The target was an acyl-CoA-binding protein homolog from Phlebotominae.

Target sequence: MSLDEKFNEAAKTAREISDKVTKEEWMEVYALYKQATEGDNYRGRPSMGDIRGKALWQAWFNLIGMDQCEAKEKYITFVEQLCQVHRTNLN

Starting antibody Fv (H: heavy, L: light, each numbered sequentially): VH: EVKLQQSGAELARPGTSVKLSCKASGYDFTQSLMQWIKQRPGQGLEWIGAVFPNRGSTRFSQKFKGKATLTADKSSSTAYMQLSSLSSEDSAVYFCARDYYSGNYIYFFLFGYWGQGTSVTVSA VL: DIVMTQSQKFMSTSIGDRVSITCKASQNIGNNVAWYQQKPGQSPKLLIYSASNRNTGVPDRFIGSESGTDFTLTISNMQSEDLADYFCQQYTPGQSAFGAGTKLELK

This is the structural model for those sequences.
Amino acid sequence: MSLDEKFNEAAKTAREISDKVTKEEWMEVYALYKQATEGDNYRGRPSMGDIRGKALWQAWFNLIGMDQCEAKEKYITFVEQLCQVHRTNLN
Amino acid sequence: EVKLQQSGAELARPGTSVKLSCKASGYDFTQSLMQWIKQRPGQGLEWIGAVFPNRGSTRFSQKFKGKATLTADKSSSTAYMQLSSLSSEDSAVYFCARDYYSGNYIYFFLFGYWGQGTSVTVSA
Amino acid sequence: DIVMTQSQKFMSTSIGDRVSITCKASQNIGNNVAWYQQKPGQSPKLLIYSASNRNTGVPDRFIGSESGTDFTLTISNMQSEDLADYFCQQYTPGQSAFGAGTKLELK
């Protein structure tokens, strides 16, 4: 499978397990996805009252300069790791 | 207050390398890009590239890929630029700069704070 | 690649005059335009961002304006300390390019 095909499959998997991951795990899934699909976060920082939006913004911001192909690879690996953890717990 | 203190003037021979430094204070060094700008005598300004000290990643203008190497040391809040294979065209003043902040808002690639500049002279 | 063109390299002016420095972008860049002032031996100083917003401490006589891809820095009531080089810059995210500069000189 191509990198893009693997990435799209990982995105489907992430949606299927989204209710099982922690907030911190989801922030990393979100950040890698945004870096892979949109590149560097040069968007305006959310207002101080938007706590969840700020955390997601910051997680993506911290990835500035990561190549989009690298972000896809890291996304795929991270989603696979999450599947192993949560598949084991699901028995 | 934001302060960017650059290293002293450099005199170098063609074909050698120099490494310039920019020490930052007055803000969280890991939360801003550090930018580098070139100005040849009597000439305009050219953006070279940026380093993100948080993860050490870099972006470059196409012209300077292979000419400049950008790094950052978080423990000393210091950014570095190494210029390789020096020629007379590299004789210039080099500035570091930080992006402009208006309150909580970041204006990326808008140079709000500047170092004093470092002169590099490449003589044959 | 976005090119910023300052067609006037030099402009002669007098104390008290109204002077306008122009800059043209090669494509639509919205209001992602800044103006810098640079005096001999000094670093550039940010005057205007977002085409028309003055940076903190910049006197009211410095006025930025835009029309399409044409951008103007106007100095009303020119002062002796305003004699300097002026550069426009585009800062569309992930990119940066400067105009060649305009030097203000006394007549």
């Amino acid at each position: 499978m191509s990198l893009d095909e693997k990435f799209n499959e990982a995105a489907k998997t992430a949606r299927e397990i989204s209710d099982k991951v922690t907030k911190e795990e989801w922030m990393e899934v979100y950040a890698l996805y945004k870096q892979a699909t949109e590149g560097d976060n040069y968007r305006g920082r959310p207002s101080m009252g938007d706590i969840r939006g700020k955390a997601l913004w910051q997680a993506w911001f911290n990835l500035i300069g990561m190549d989009q192909c690298e972000a896809k690879e890291k996304y795929i690996t991270f989603v696979e790791q999450l599947c192993q953890v949560h598949r084991t717990n699901l028995n | 207050e934001v302060k960017l203190q650059q290293s002293g003037a450099e005199l170098a021979r063609p074909g050698t390398s120099v490494k310039l430094s920019c020490k930052a204070s007055g803000y969280d060094f890991t939360q801003s890009l550090m930018q580098w700008i070139k100005q040849r005598p009597g000439q305009g300004l050219e953006w070279i590239g940026a380093v993100f000290p948080n993860r050490g990643s870099t972006r470059f203008s196409q012209k300077f890929k292979g000419k400049a190497t950008l790094t950052a040391d978080k423990s000393s809040s210091t950014a570095y630029m190494q210029l390789s294979s020096l020629s007379s065209e590299d004789s210039a003043v080099y500035f570091c700069a930080r992006d402009y902040y208006s309150g909580n808002y970041i204006y990326f690639f808008l140079f709000g704070y500047w170092g004093q500049g470092t002169s590099v002279t490449v003589s044959a | 690649d976005i090119v910023m063109t300052q067609s006037q390299k030099f402009m002669s002016t007098s104390i008290g005059d109204r002077v306008s420095i122009t800059c043209k972008a090669s494509q639509n860049i919205g209001n992602n335009v800044a103006w810098y002032q640079q005096k001999p031996g000094q670093s550039p100083k940010l005057l205007i961002y977002s085409a028309s917003n003055r940076n903190t401490g910049v006197p009211d006589r410095f006025i930025g304006s835009e029309s399409g891809t044409d951008f103007t820095l106007t100095i009303s009531n020119m002062q002796s300390e305003d004699l300097a080089d002026y550069f426009c810059q585009q800062y569309t995210p992930g990119q940066s390019a400067f105009g060649a500069g305009t030097k203000l000189e006394l007549k």

All structures and binding effects here came from computer modelling, and none was measured.

With H:Arg59Tyr/Tyr101Phe, the binder was predicted to underperform the starting design, which remained the current lead. H:Arg59, in CDR-H2, had formed a salt bridge with the target's Asp40 and rested against its Gly65, while H:Tyr101 in CDR-H3 only grazed target Arg45. The variant could not be placed reliably on the target. Tyrosine cannot supply a positive charge, so losing the salt bridge was the likelier cause, although neither mutation was tested alone.

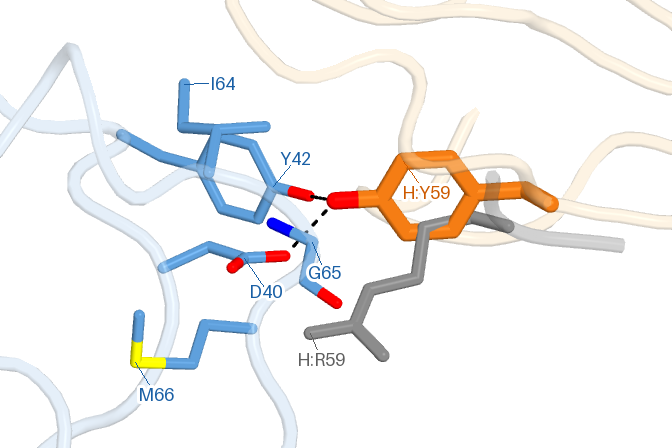
H:Arg59Tyr near target Asp40, Tyr42 and Gly65, with the old side chain in gray, the new one in orange and target residues in blue. In every panel, a dashed line is a polar contact in that particular model; the text follows the consensus of the predictions, so the two can differ.

The H:Phe108Leu/Phe109Val variant's predicted affinity for the target fell sharply. Both of these CDR-H3 phenylalanines had packed against target Tyr42, and H:Phe108 also reached target Phe61. No dependable binding mode emerged. Leucine and valine are hydrophobic but smaller and not flat, which suggested that this aromatic patch needed at least one of the rings.

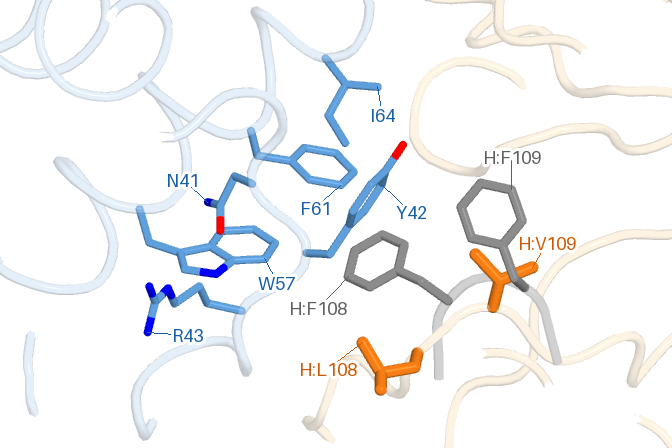
H:Phe108Leu/Phe109Val laid onto the earlier design's pose, with target Tyr42, Trp57 and Phe61.

Applied to the current lead, H:Phe52Trp strongly disfavored binding in the model. The original CDR-H2 ring lay against the target's Phe61, Asn62 and Ile64, whereas the tryptophan variant's position was uncertain. The side chain was still aromatic, so the trouble was probably shape, with too little room for the larger indole.

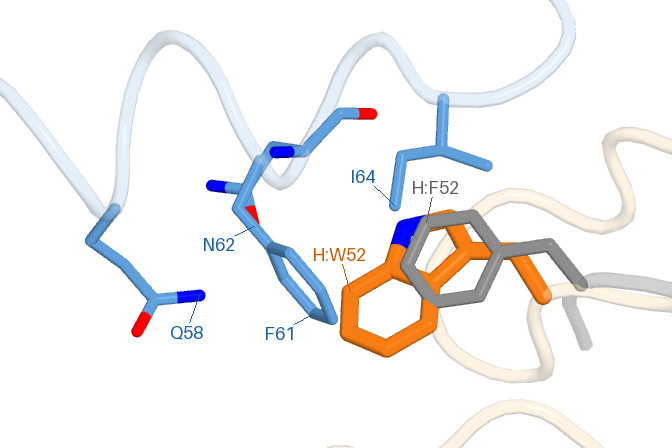
H:Phe52Trp beside target Phe61, Asn62 and Ile64.

The H:Ile106Val substitution reduced predicted affinity. In CDR-H3, the isoleucine had packed against target Arg45 and Trp57, but valine kept no consistent contact with the target. The two differ by a single carbon, and that extra reach was apparently what let isoleucine meet these side chains.

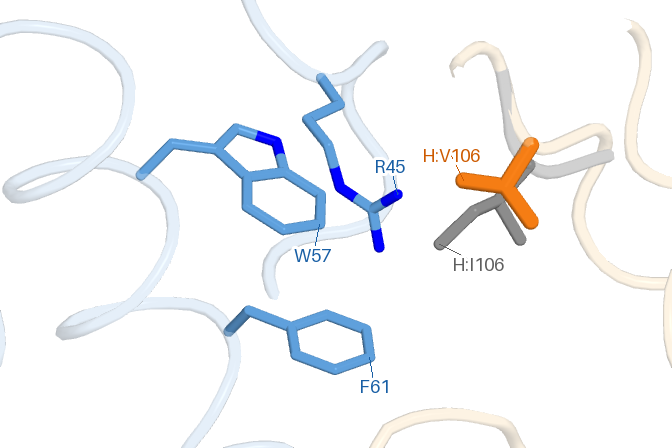
H:Ile106Val with target Arg45, Trp57 and Phe61.

Carrying H:Leu33Asn, the binder was expected to perform far worse than the current lead. This CDR-H1 leucine only brushed target Tyr42 and Ile64, yet replacing it left no trustworthy pose. Such light contact hardly explained so large a loss. One possibility was that binding forced a polar amide to shed water in largely nonpolar surroundings.

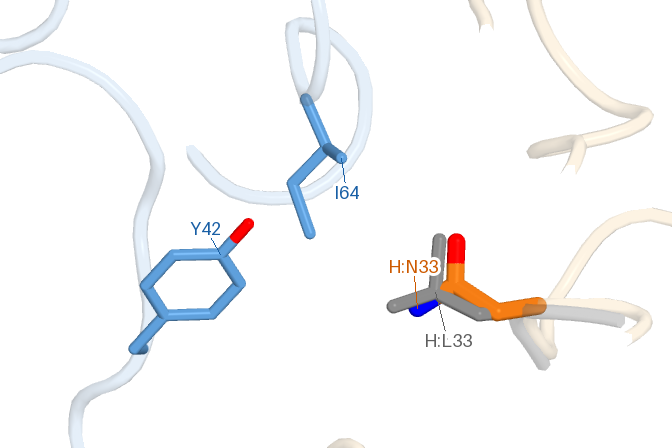
H:Leu33Asn next to target Tyr42 and Ile64.

Computed affinity dropped steeply for the H:Gln31Asp/Phe108Tyr variant. H:Gln31 in CDR-H1 had hydrogen-bonded to target Gln58, and H:Phe108 had packed against target Tyr42 and Phe61. The new complex was too uncertain for its contacts to be read. Aspartate is shorter than glutamine and cannot donate a side-chain hydrogen bond, while tyrosine brings a hydroxyl into an aromatic cluster, so either could have contributed.

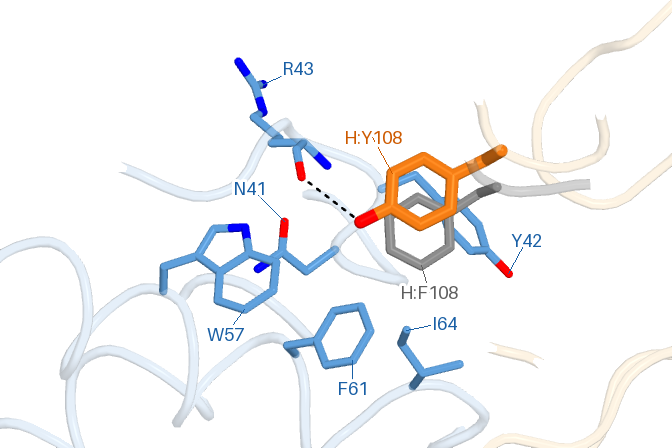
H:Phe108Tyr among target Tyr42, Trp57 and Phe61.

Introducing H:Ser57Gln was predicted to disfavor binding heavily. The CDR-H2 serine had hydrogen-bonded to the backbone of target Ile64 and nestled against Gly65. With glutamine, the model found no convincing placement. Glycine lets a partner come very close to the backbone, and a long side chain probably did not fit that narrow gap.

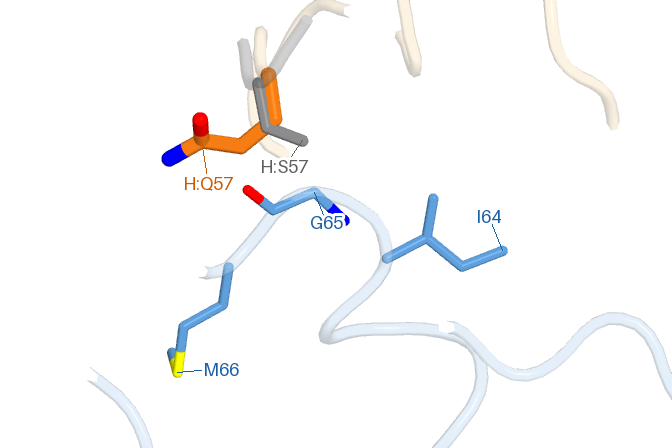
H:Ser57Gln beside target Ile64, Gly65 and Met66.

On its own, the H:Phe108Tyr substitution lowered modelled affinity. The packing against target Tyr42 and Phe61 gave way to an ill-defined pose, so adding a hydroxyl was enough to do harm, perhaps because it was costly to bury. The loss was smaller than with H:Gln31Asp/Phe108Tyr, hinting that the aspartate had carried its own penalty.

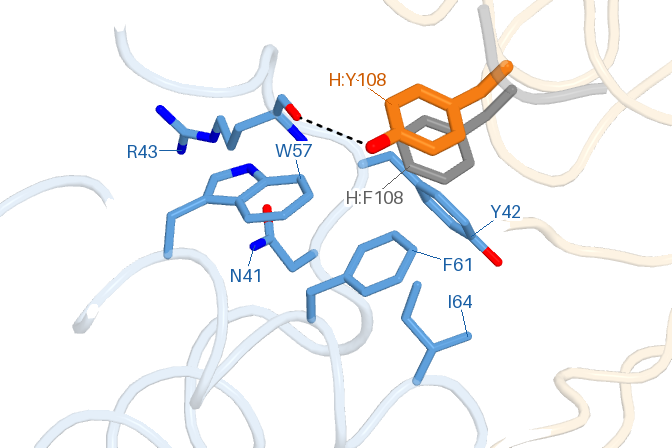
H:Phe108Tyr with target Tyr42, Arg43 and Phe61.

With H:Leu33Phe/Ser57Ala, the binder was predicted to outperform the current lead and took its place. H:Phe33 packed against target Tyr42 and Ile64, which leucine had only skimmed. H:Ala57 gave up the serine's hydrogen bond and just touched target Ile64 and Gly65. Elsewhere, H:Ile106 picked up target Phe61, while H:Phe52 lost contact with target Asn62, H:Arg59 with Gly65, and H:Tyr105 with Gly44.

Better filling of a hydrophobic space by the new ring was a plausible explanation, though the two mutations were not separated. The serine's hydrogen bond was dispensable in this combination, which supported size as the problem with glutamine.

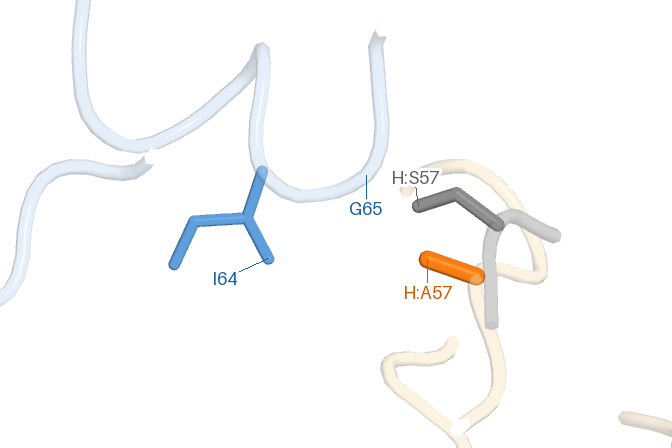
H:Ser57Ala against target Ile64 and Gly65.

The H:Asn104Asp variant's computed affinity decreased. This CDR-H3 asparagine had packed against target Arg45 and hydrogen-bonded both to it and to the backbone of Pro46. Aspartate was left with a backbone hydrogen bond to Arg45 and formed no salt bridge, despite the opposite charges. A proline backbone offers only an acceptor, so removing the amide's donor group likely explained that lost bond.

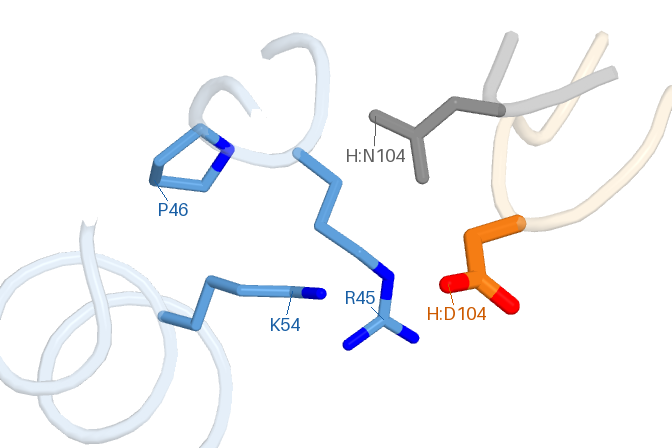
H:Asn104Asp near target Arg45, Pro46 and Lys54.

In the current lead, H:Phe108Ile was modelled as strongly unfavorable for binding. The ring's contacts with target Tyr42 and Phe61 were replaced by no reliable arrangement. With H:Phe109 intact this time, the result suggested that hydrophobicity alone was insufficient at H:108, where a branched side chain was a poor stand-in for a flat ring.

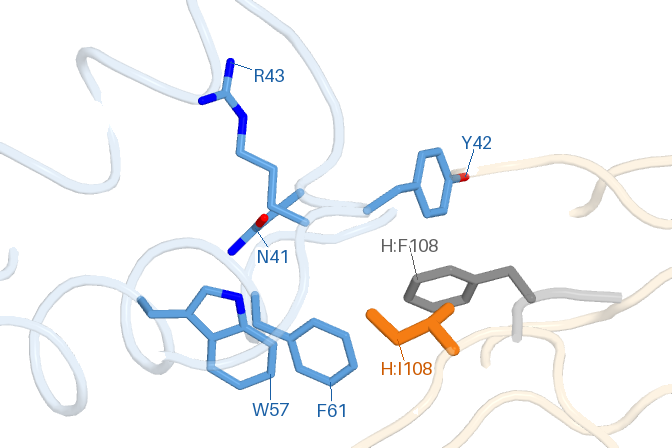
H:Phe108Ile among target Tyr42, Trp57 and Phe61.

The H:Arg55Asp/Arg59Asn substitutions greatly reduced predicted affinity. In CDR-H2, H:Arg55 had lain against target Leu63 and Met66, and H:Arg59 had paired with target Asp40. The variant's docking was unresolved. Both replacements were shorter and neither was positive, so the packing and the salt bridge were probably lost together. The new aspartate may also have been repelled by nearby target Glu70.

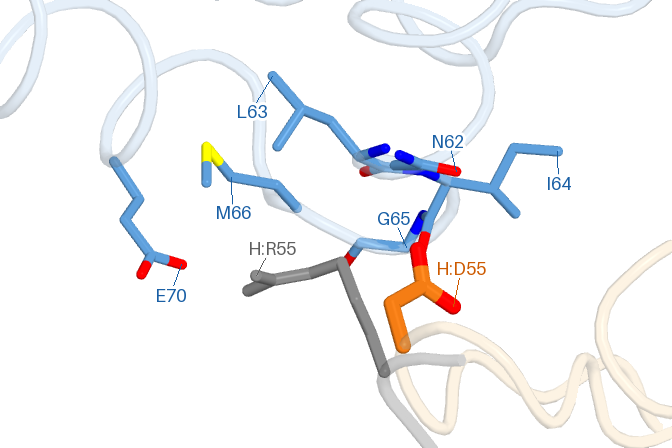
H:Arg55Asp laid onto the earlier design's pose, with target Leu63, Met66 and Glu70.

Given H:Asn54Leu, the binder was expected to beat the current lead, and the mutation was carried forward. The CDR-H2 asparagine had made only glancing contact with target Asn62, whereas leucine packed against it. Even a polar residue offers surface to pack on, and exchanging an amide with no hydrogen bond to the target for a snug nonpolar side chain seemed to pay off.

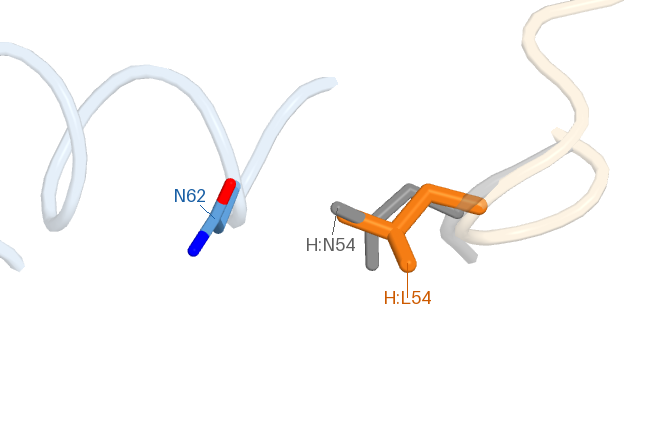
H:Asn54Leu beside target Asn62.

The H:Arg55Tyr/Tyr101Gln variant's modelled affinity was much lower. In the current lead, H:Arg55 packed against target Leu63 and Met66 and also hydrogen-bonded to the backbone of Ile64, while H:Tyr101 had no stable target contact. The variant yielded no credible pose. A rigid ring may have been unable to copy arginine's flexible stem and polar tip, but H:Tyr101 could also have mattered by supporting its own loop.

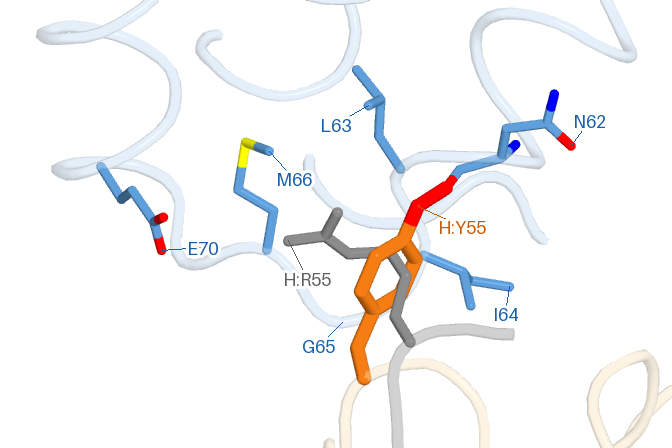
H:Arg55Tyr near target Leu63, Ile64 and Met66.

Applied together, H:Asn104Tyr/Phe108Tyr markedly disfavored predicted binding. H:Tyr104 packed against target Arg45 and Met48 and made a backbone hydrogen bond to Arg45, but the asparagine's bond to Pro46 was gone. H:Tyr108 still lay against target Tyr42 and Phe61, and the overall pose shifted. The added bulk may have displaced the binder, although tyrosine at H:108 had already been harmful alone in an earlier lead.

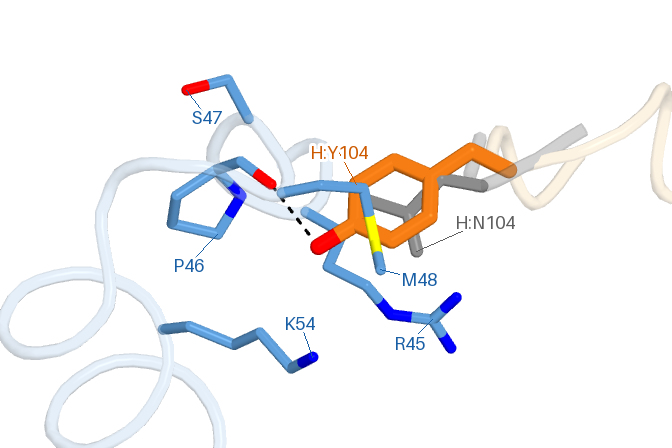
H:Asn104Tyr with target Arg45, Pro46 and Met48.

The H:Tyr105Asp substitution enhanced predicted affinity, and this variant became the current lead. The CDR-H3 tyrosine, by then back against target Gly44, gave way to an aspartate with no lasting target contact. Meanwhile H:Ile106 regained its packing against target Arg45. The benefit therefore looked indirect: the loop may have settled better without the ring, or the negative charge may have suited the nearby target arginines from a distance.

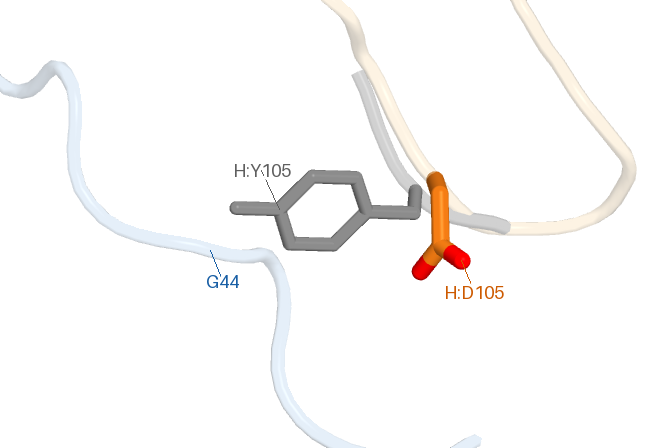
H:Tyr105Asp near target Gly44.

With L:Gln95Leu, the binder was predicted to perform about like the current lead, and the mutation was not kept. Neither side chain at this CDR-L3 position engaged the target consistently. H:Ala57 merely traded contact with target Gly65 for Ile64. The neutral result fitted a position outside the interface.

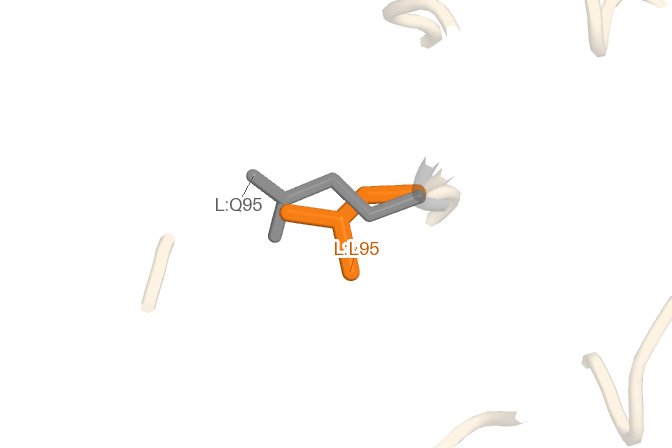
L:Gln95Leu, with no target residue close enough to be drawn.

Expected affinity fell a long way for the H:Phe33Tyr/Phe108Tyr variant. H:Tyr33 kept its packing against target Tyr42 and hydrogen-bonded to it, but lost Ile64. H:Tyr108 retained target Tyr42 and Phe61 and added a hydrogen bond to the backbone of Arg43. H:Gln31 also gained contact with target Phe61, while H:Ala57 lost Gly65. The new hydrogen bonds may not have repaid the cost of burying hydroxyls and loosening the fit at Ile64, though the share due to H:Tyr33 remained unknown.

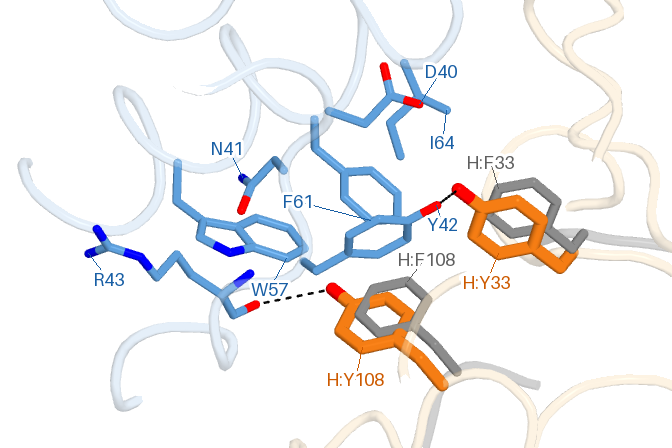
H:Phe33Tyr/Phe108Tyr around target Tyr42, Arg43, Phe61 and Ile64.

The best design overall carried H:Leu33Phe/Asn54Leu/Ser57Ala/Tyr105Asp. It was predicted to bind far better than the start, with a confidently modelled interface.

Final sequence: VH: EVKLQQSGAELARPGTSVKLSCKASGYDFTQSFMQWIKQRPGQGLEWIGAVFPLRGATRFSQKFKGKATLTADKSSSTAYMQLSSLSSEDSAVYFCARDYYSGNDIYFFLFGYWGQGTSVTVSA VL: DIVMTQSQKFMSTSIGDRVSITCKASQNIGNNVAWYQQKPGQSPKLLIYSASNRNTGVPDRFIGSESGTDFTLTISNMQSEDLADYFCQQYTPGQSAFGAGTKLELK

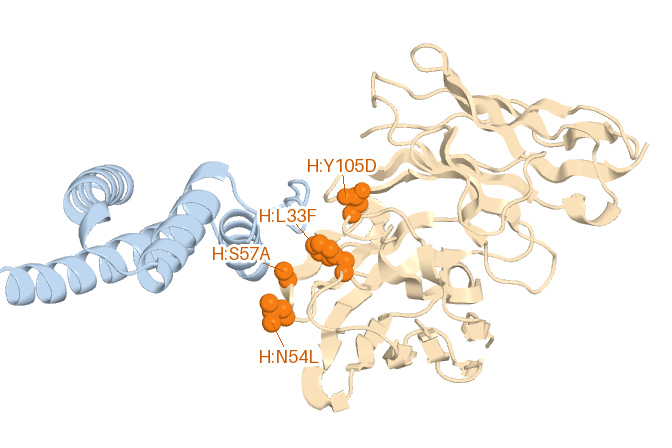
The whole final complex, with the target in pale blue, the binder in pale orange and the side chains that differ from the start as orange spheres.

For this target, the predictions favored close hydrophobic packing around its Tyr42, Phe61 and Ile64. Phenylalanines at H:33, H:52 and H:108 covered that patch, with L:Pro93 also against Tyr42. Isoleucine at H:106 had the reach for target Arg45, Trp57 and Phe61, leucine at H:54 suited target Asn62, and a small residue at H:57 fitted beside target Gly65.

Around that core, the models favored keeping H:Arg59 for target Asp40, H:Arg55 for Leu63 and Met66, H:Gln31 for Gln58, and a neutral amide at H:104 for Arg45 and Pro46. The evidence for the first three came only from paired mutations. Aspartate was preferred to tyrosine at H:105, even without a steady contact.

The predictions argued against enlarging H:52 or H:57, shortening H:106, putting a small polar residue at H:33, or replacing H:Phe108 with either an aliphatic residue or tyrosine. Side chains that fitted the aromatic patch closely were favored over extra hydrogen bonds within it.